# Reading a nanobody interface on Methanolobus acylphosphatase

The target is an acylphosphatase from Methanolobus, or possibly one domain of it: MKKRAEIIIHGRVQKAGFRDFIDEIAFDLDLNGRVRNLDDGTVQVICEGEDSSITILLEKVNITQYPIKVMSIDVVYKEPTGEYSTFDIIREEDLKEAMYEKIDTMVMHLRGICLSP

The starting binder is a nanobody (VHH): QVQLVESVGGLVQPGDSLRLSCAASGPTFILLSYAWFRQVPGKEREFVSHISVIGKTNYADSVEGRFTISRDSAKRTVYLQMNTLAPEDTAAYYCAARFGRVLRGRRPEEYASWGQGTLVTVSS

Modelled complex:
Amino acid sequence: MKKRAEIIIHGRVQKAGFRDFIDEIAFDLDLNGRVRNLDDGTVQVICEGEDSSITILLEKVNITQYPIKVMSIDVVYKEPTGEYSTFDIIREEDLKEAMYEKIDTMVMHLRGICLSP
Amino acid sequence: QVQLVESVGGLVQPGDSLRLSCAASGPTFILLSYAWFRQVPGKEREFVSHISVIGKTNYADSVEGRFTISRDSAKRTVYLQMNTLAPEDTAAYYCAARFGRVLRGRRPEEYASWGQGTLVTVSS
């Protein structure tokens, strides 16, 4: 049965390799969605796929091997939306680059308006 | 960032079994996937086996059914059980590790960390 899980992982979890680890698990389990670090120090995972696969992912990510220490995992289950066709890592530098490009475009538009009376 | 050390190999006779271990030191053992490669002098490194972060395995055709890869998180160790050894299995054996998805997992350039290698000789 296909489900959607919206997961927040708490603890000492924003460490090198942890998002790649989650991505590899999701890929092996045919789960679609994304993983990203949030500004509050948590890791967010949104995944859609078989309920049994989501259960395995939740079991595998619950690790306490230094430097990672998962202290709790919040999960909300929902109906799948189908919005994801892949599983992706969202990295901070990619978000900043995309935001910078949007700001750059907006500045160019504003300058074009001023120059095109 | 992970250091890998293979066990001592050995000289064995055809038909013998040998188990190699690869001890991983460093904080990231559970986050990585692992592979074994082997190399005969003068030839390129040859893929032997791979084990994913969730324990899915795959093998080169030449060793499937004879070799078994496994991992033990408590001991931070990866194993290669080699059964029914033949002279063509003589090589330096290397363990390797990587973060993230393996598209194929069979190419040496996909792996960031490598052991120093251990020689396995099967007498002819």

On the target, the site has a helical face carrying hydrophobic Phe21, Ile25 and Phe27 among acidic Asp20, Asp23, Glu24 and Asp28. Nearby are strand residues Ile63, Gln65, Ile68 and Phe87, and loops containing Gly17 and Tyr66.

Every structure and binding outcome here is a model's prediction, and none is measured in an assay. Residues are numbered sequentially along each chain, without an antibody numbering scheme. Each variant makes its swaps in the working design, the best binder so far, and is compared with it.

## CDR1 and the hydrophobic surface

What does L31D do in CDR1?

The variant is far less likely to bind, by the model. Binder Leu31 rests against target Phe21, whereas the aspartate version has no reliable placement. A charge probably fares badly against this aromatic ring, where it would lose water without gaining a partner.

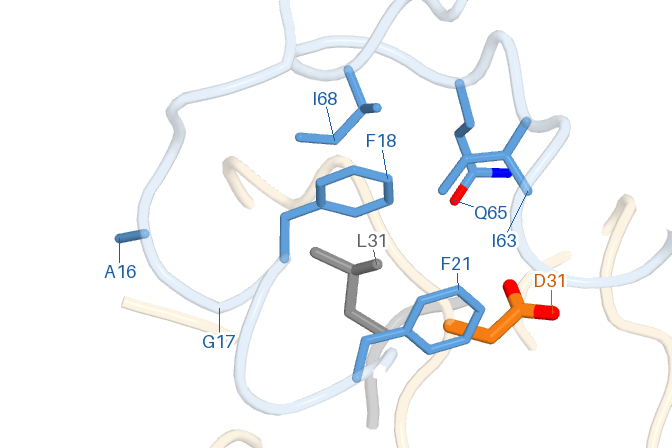
L31D is laid onto the earlier pose near target Phe18, Phe21 and Ile68, with the old side chain gray, the new one orange and target residues blue. Here and below, any dashes link polar atoms that lie close in one sampled model; the text counts only contacts that most of the models share.

How does the CDR1 pair I30L/L31Y fare?

Predicted binding is reduced. Binder Ile30 sits against target Ile63 and Gln65 and hydrogen-bonds to Gln65 through its backbone, while Leu31 meets Phe21. The variant's position is uncertain. Altered branching or tyrosine's bulk could spoil the fit, but the two effects cannot be separated.

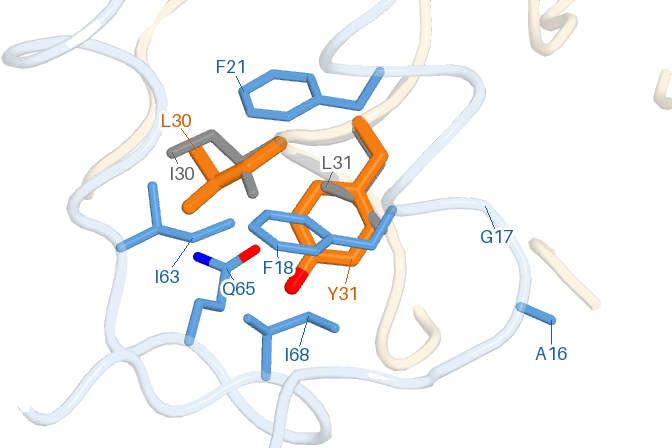
I30L/L31Y is overlaid on the earlier pose near target Phe21, Ile63 and Gln65.

What follows from V53R in CDR2?

The model finds this variant less likely to bind. Binder Val53 nestles among target Phe21, Glu24 and Ile25, and with arginine no dependable complex emerges. Despite the nearby acid, this spot seems to suit a compact hydrophobic group better than a long, charged one.

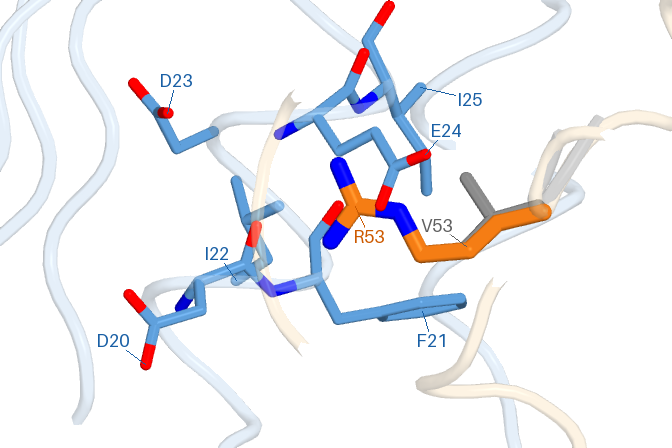
V53R is overlaid on the earlier pose near target Phe21, Glu24 and Ile25.

## The acidic helix and its surroundings

What happens with I30L/G100D, spanning CDR1 and CDR3?

Predicted binding is reduced, and the model cannot place the variant with confidence. Binder Gly100 only grazes target Asp20 and Glu24, so an aspartate there may be crowded or repelled. Leucine at 30 could also disturb the fit against target Ile63 and Gln65.

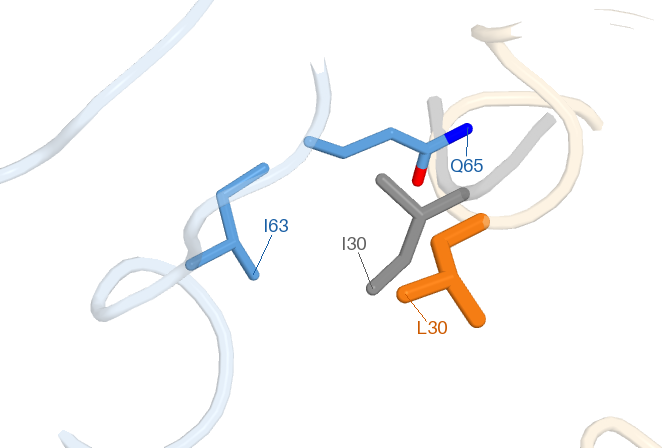
The I30L swap is shown with target Ile63 and Gln65.

And with L31V/G100L?

This variant is also less likely to bind, by the model, and has no settled orientation. The shorter valine may not reach target Phe21 as binder Leu31 does, while leucine at 100 adds bulk beside target Asp20 and Glu24. Either could be responsible.

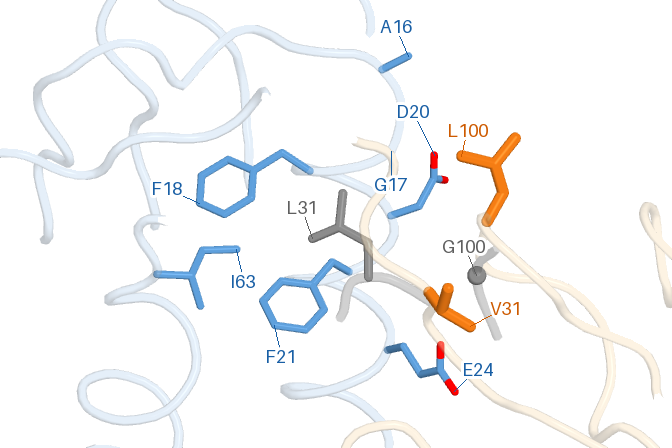
L31V/G100L is overlaid on the earlier pose near target Asp20, Phe21 and Glu24.

What is the effect of S52R in CDR2?

Predicted binding is essentially unchanged, so the working design keeps serine. Binder Ser52 hydrogen-bonds to target Asp28, while arginine forms salt bridges with both Glu24 and Asp28. The cost of stripping water from the charges and restraining a flexible side chain may offset their attraction.

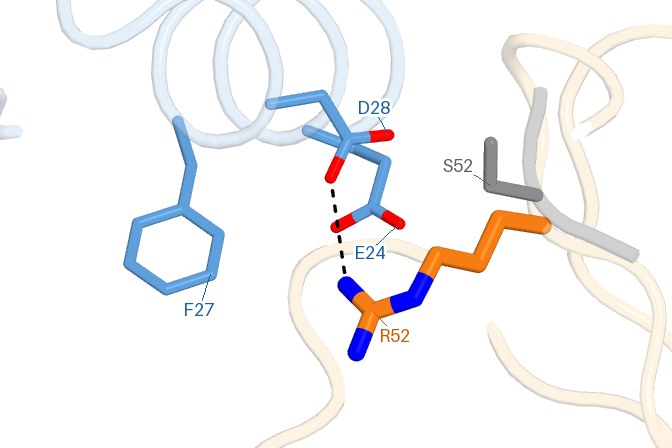
S52R is shown with target Glu24, Phe27 and Asp28.

How does V53K/R101Y, spanning CDR2 and CDR3, compare?

Predicted binding is greatly reduced, with no trustworthy arrangement of the two proteins. Binder Arg101 forms a salt bridge with target Asp23, lies against Phe27 and hydrogen-bonds to the Phe87 backbone. Tyrosine cannot supply that salt bridge. Lysine also puts a charge in binder Val53's largely hydrophobic spot, so both swaps are suspect.

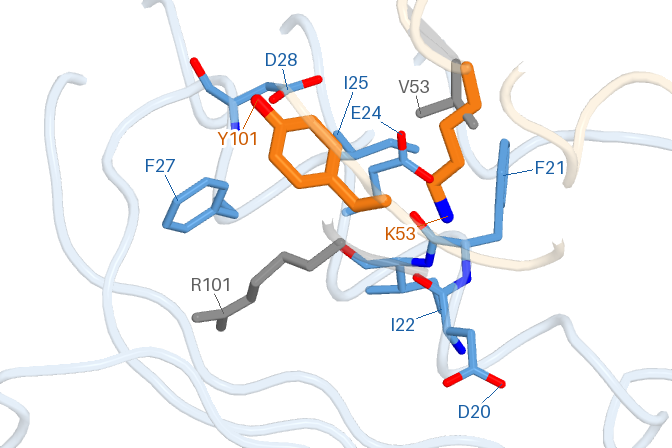
V53K/R101Y is overlaid on the earlier pose near target Phe21, Glu24, Ile25 and Phe27.

What does G100L do by itself?

By the model, it makes the nanobody less likely to bind, and the binding geometry becomes uncertain. Binder Gly100 has only a glancing contact with target Asp20 and Glu24, yet it matters. Glycine may leave needed room beside the helix or permit a particular bend in CDR3.

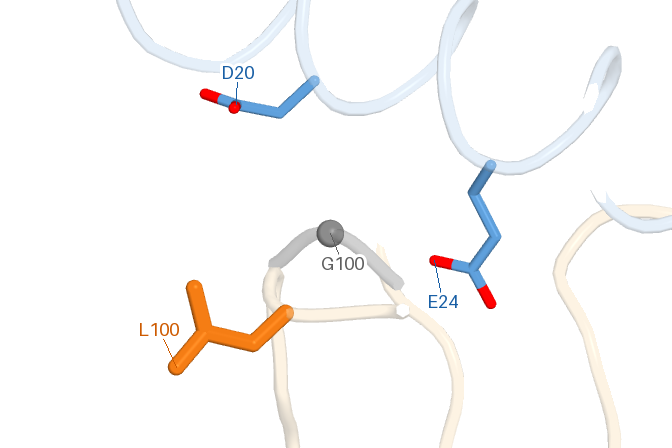
G100L is shown with target Asp20 and Glu24.

## Across the three CDRs

What comes of I54L in CDR2?

Predicted binding is improved, and this variant becomes the working design. Binder Leu54 touches the same target residues as isoleucine: Ile25, Asp28, Leu29 and Lys60. The contacts do not explain the gain, though moving the branch point may ease the fit.

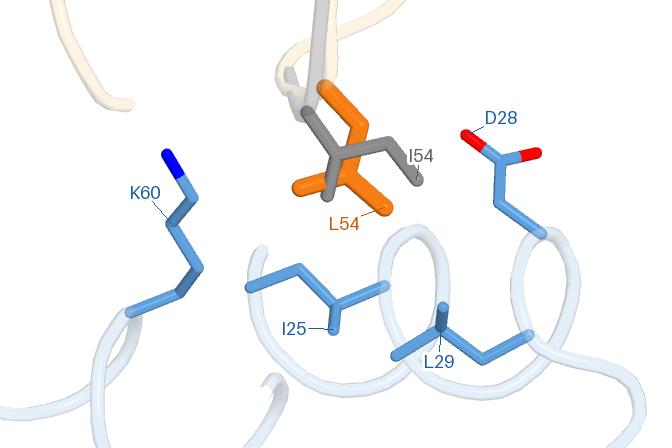
I54L is shown with target Ile25, Asp28, Leu29 and Lys60.

How does P27V/F99R, spanning CDR1 and CDR3, fare?

The variant is more likely to bind, by the model, and both swaps join Leu54 in the working design. Binder Phe99 lies against target Gly17 and Asp20. Arginine keeps those contacts, reaches Ala16 and forms a salt bridge with Asp20, plausibly suiting the acidic surroundings.

Binder Val27 gives up proline's contacts with target Tyr66 and Pro67, but its neighbours engage. Thr28 meets target Gln65 and hydrogen-bonds to the Tyr66 backbone, and the Phe29 backbone bonds to Gln65. In CDR2, Ser52 and Lys56 lose contacts with target Asp28, and Val53 loses a backbone hydrogen bond to Glu24. This variant cannot divide the credit between the swaps.

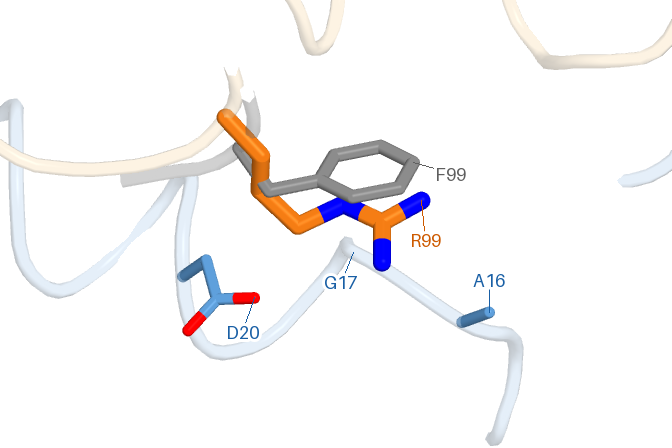
The F99R swap is shown with target Ala16, Gly17 and Asp20.

What does L31D/R101Y do in this background?

Predicted binding is sharply reduced, and the model offers no convincing placement. Binder Leu31 now sits among target Gly17, Phe18, Phe21 and Ile68, an unpromising home for a charge. Tyrosine also removes the charge that pairs binder Arg101 with target Asp23. Since L31D alone is so damaging earlier, tyrosine's share is unclear.

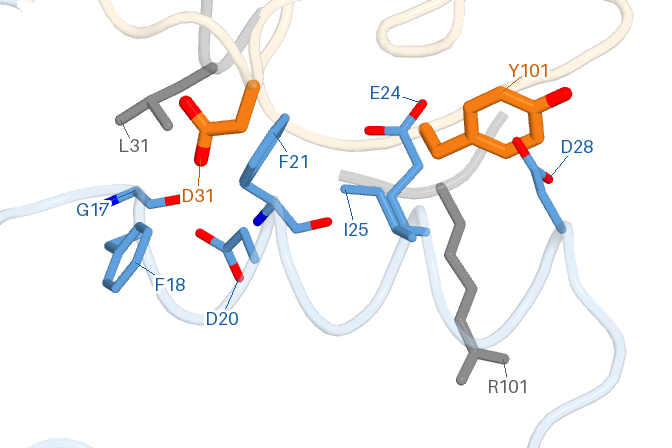
L31D/R101Y is overlaid on the earlier pose near target Gly17, Phe18 and Phe21.

What about L54T/E110D, in CDR2 and CDR3?

Predicted binding is improved, and the working design takes both swaps. Binder Thr54 loses leucine's contact with target Lys60 but stays against Ile25 and Asp28, adding a hydrogen bond to Asp28. Binder Ser52 regains its bond to Asp28, and the Gly100 backbone gains one to target Glu24.

Threonine's methyl and hydroxyl seem suited to this border between hydrophobic and acidic surface. Binder position 110 has no persistent target contact with either residue, although an indirect contribution remains possible.

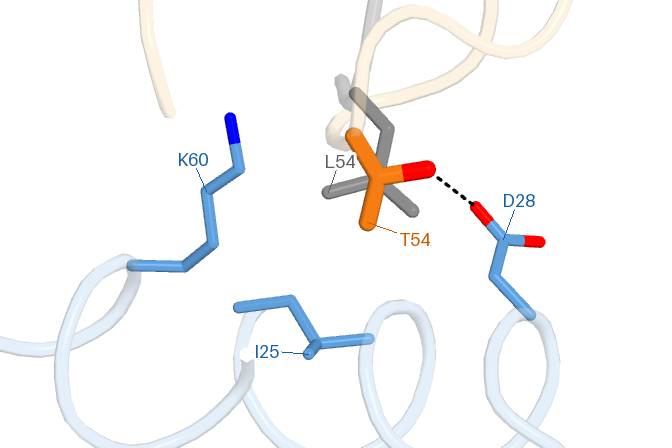
The L54T swap is shown with target Ile25, Asp28 and Lys60.

## CDR1 and its partner loops

What results from I30M/S33N in CDR1?

The model rates this variant less likely to bind. Binder Met30 keeps isoleucine's contacts with target Ile63 and Gln65, including the backbone hydrogen bond. Asn33 hydrogen-bonds to target Glu24, which serine only brushes, and binder Lys56 gains contact with Asp28. These contacts do not account for the decline.

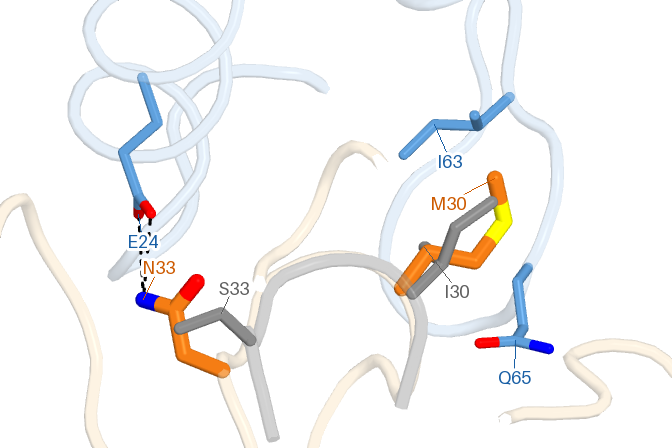
I30M/S33N is shown with target Glu24, Ile63 and Gln65.

How does L31N/S52P, spanning CDR1 and CDR2, compare?

It is much less likely to bind, by the model, and its placement is unreliable. Asparagine puts a polar amide where binder Leu31 meets target Phe18, Phe21 and Ile68. Proline removes the hydroxyl available at binder Ser52 for bonding to target Asp28 and may distort CDR2. Both could contribute.

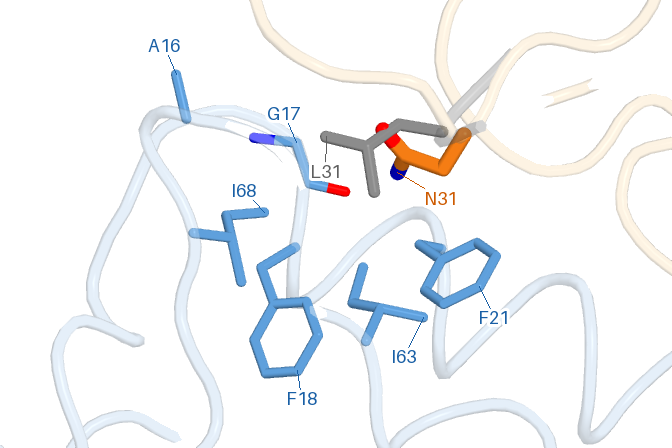
The L31N swap is overlaid on the earlier pose near target Phe18, Phe21 and Ile68.

What happens with L31H/R101Y?

Predicted binding is greatly reduced, with no well-defined complex. Histidine's polar ring probably substitutes poorly for binder Leu31 in the target's hydrophobic patch. Tyrosine again gives up binder Arg101's salt bridge to target Asp23. Neither swap is tested alone, so the blame stays unassigned.

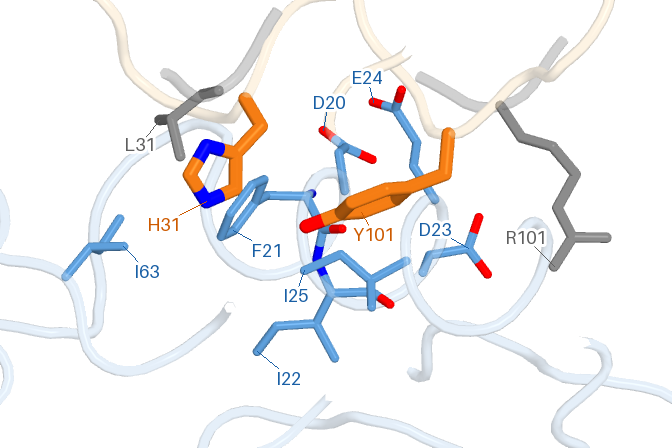
L31H/R101Y is overlaid on the earlier pose near target Phe21, Asp23 and Ile63.

What does R99F do in CDR3?

Predicted binding is reduced, so arginine stays. Both side chains lie against target Gly17 and Asp20, and here arginine shows no salt bridge. With phenylalanine, binder Lys56 gains contact with target Asp28, but framework Arg76 loses Gln65 and the Gly100 backbone loses its bond to Glu24. This single swap supports arginine at 99, perhaps because its charge complements the acidic helix or helps position CDR3.

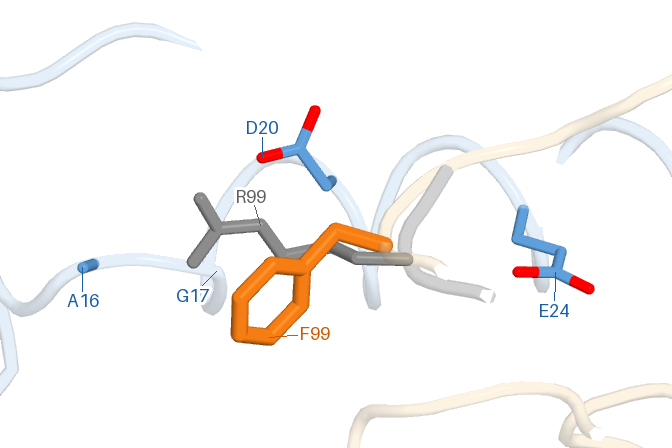
R99F is shown with target Ala16, Gly17, Asp20 and Glu24.

## The whole interface

The best design overall carries P27V/I54T/F99R/E110D relative to the start: QVQLVESVGGLVQPGDSLRLSCAASGVTFILLSYAWFRQVPGKEREFVSHISVTGKTNYADSVEGRFTISRDSAKRTVYLQMNTLAPEDTAAYYCAARRGRVLRGRRPEDYASWGQGTLVTVSS

By the model, it is far more likely to bind than the starting nanobody, though confidence in its interface is only moderate.

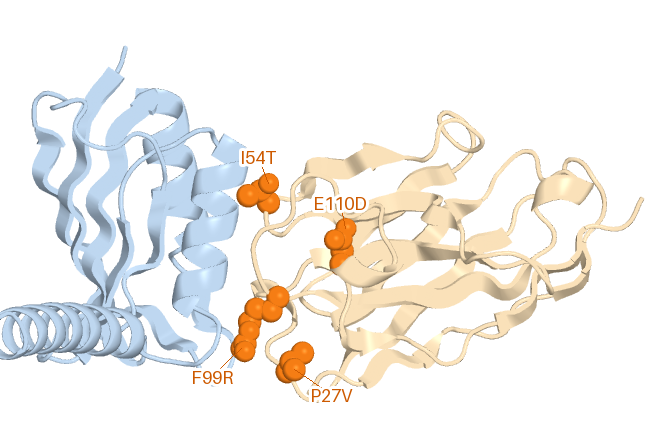
The final complex shows the target in pale blue, the binder in pale orange and side chains that differ from the start as orange spheres.

On the hydrophobic surface, the predictions favor binder Leu31 against target Phe18, Phe21 and Ile68, and compact Val53 against Phe21. Binder Ile30 covers target Ile63 and Gln65, while residues 28 to 30 hydrogen-bond to Gln65 and Tyr66.

Along the acidic helix, they favor binder Arg99 beside target Asp20, Gly100 beside Glu24, and Arg101 paired with Asp23, although Arg101 is never changed alone. Small hydroxyl-bearing residues at binder positions 52 and 54 suit target Asp28, with threonine's benefit seen only alongside E110D.

The predictions argue against charge at binder positions 31 and 53 and bulk at 100. Polar residues at 31 and tyrosine at 101 also look unfavorable, on the weaker evidence of paired swaps. Extra salt bridges or hydrogen bonds do not by themselves guarantee better predicted binding.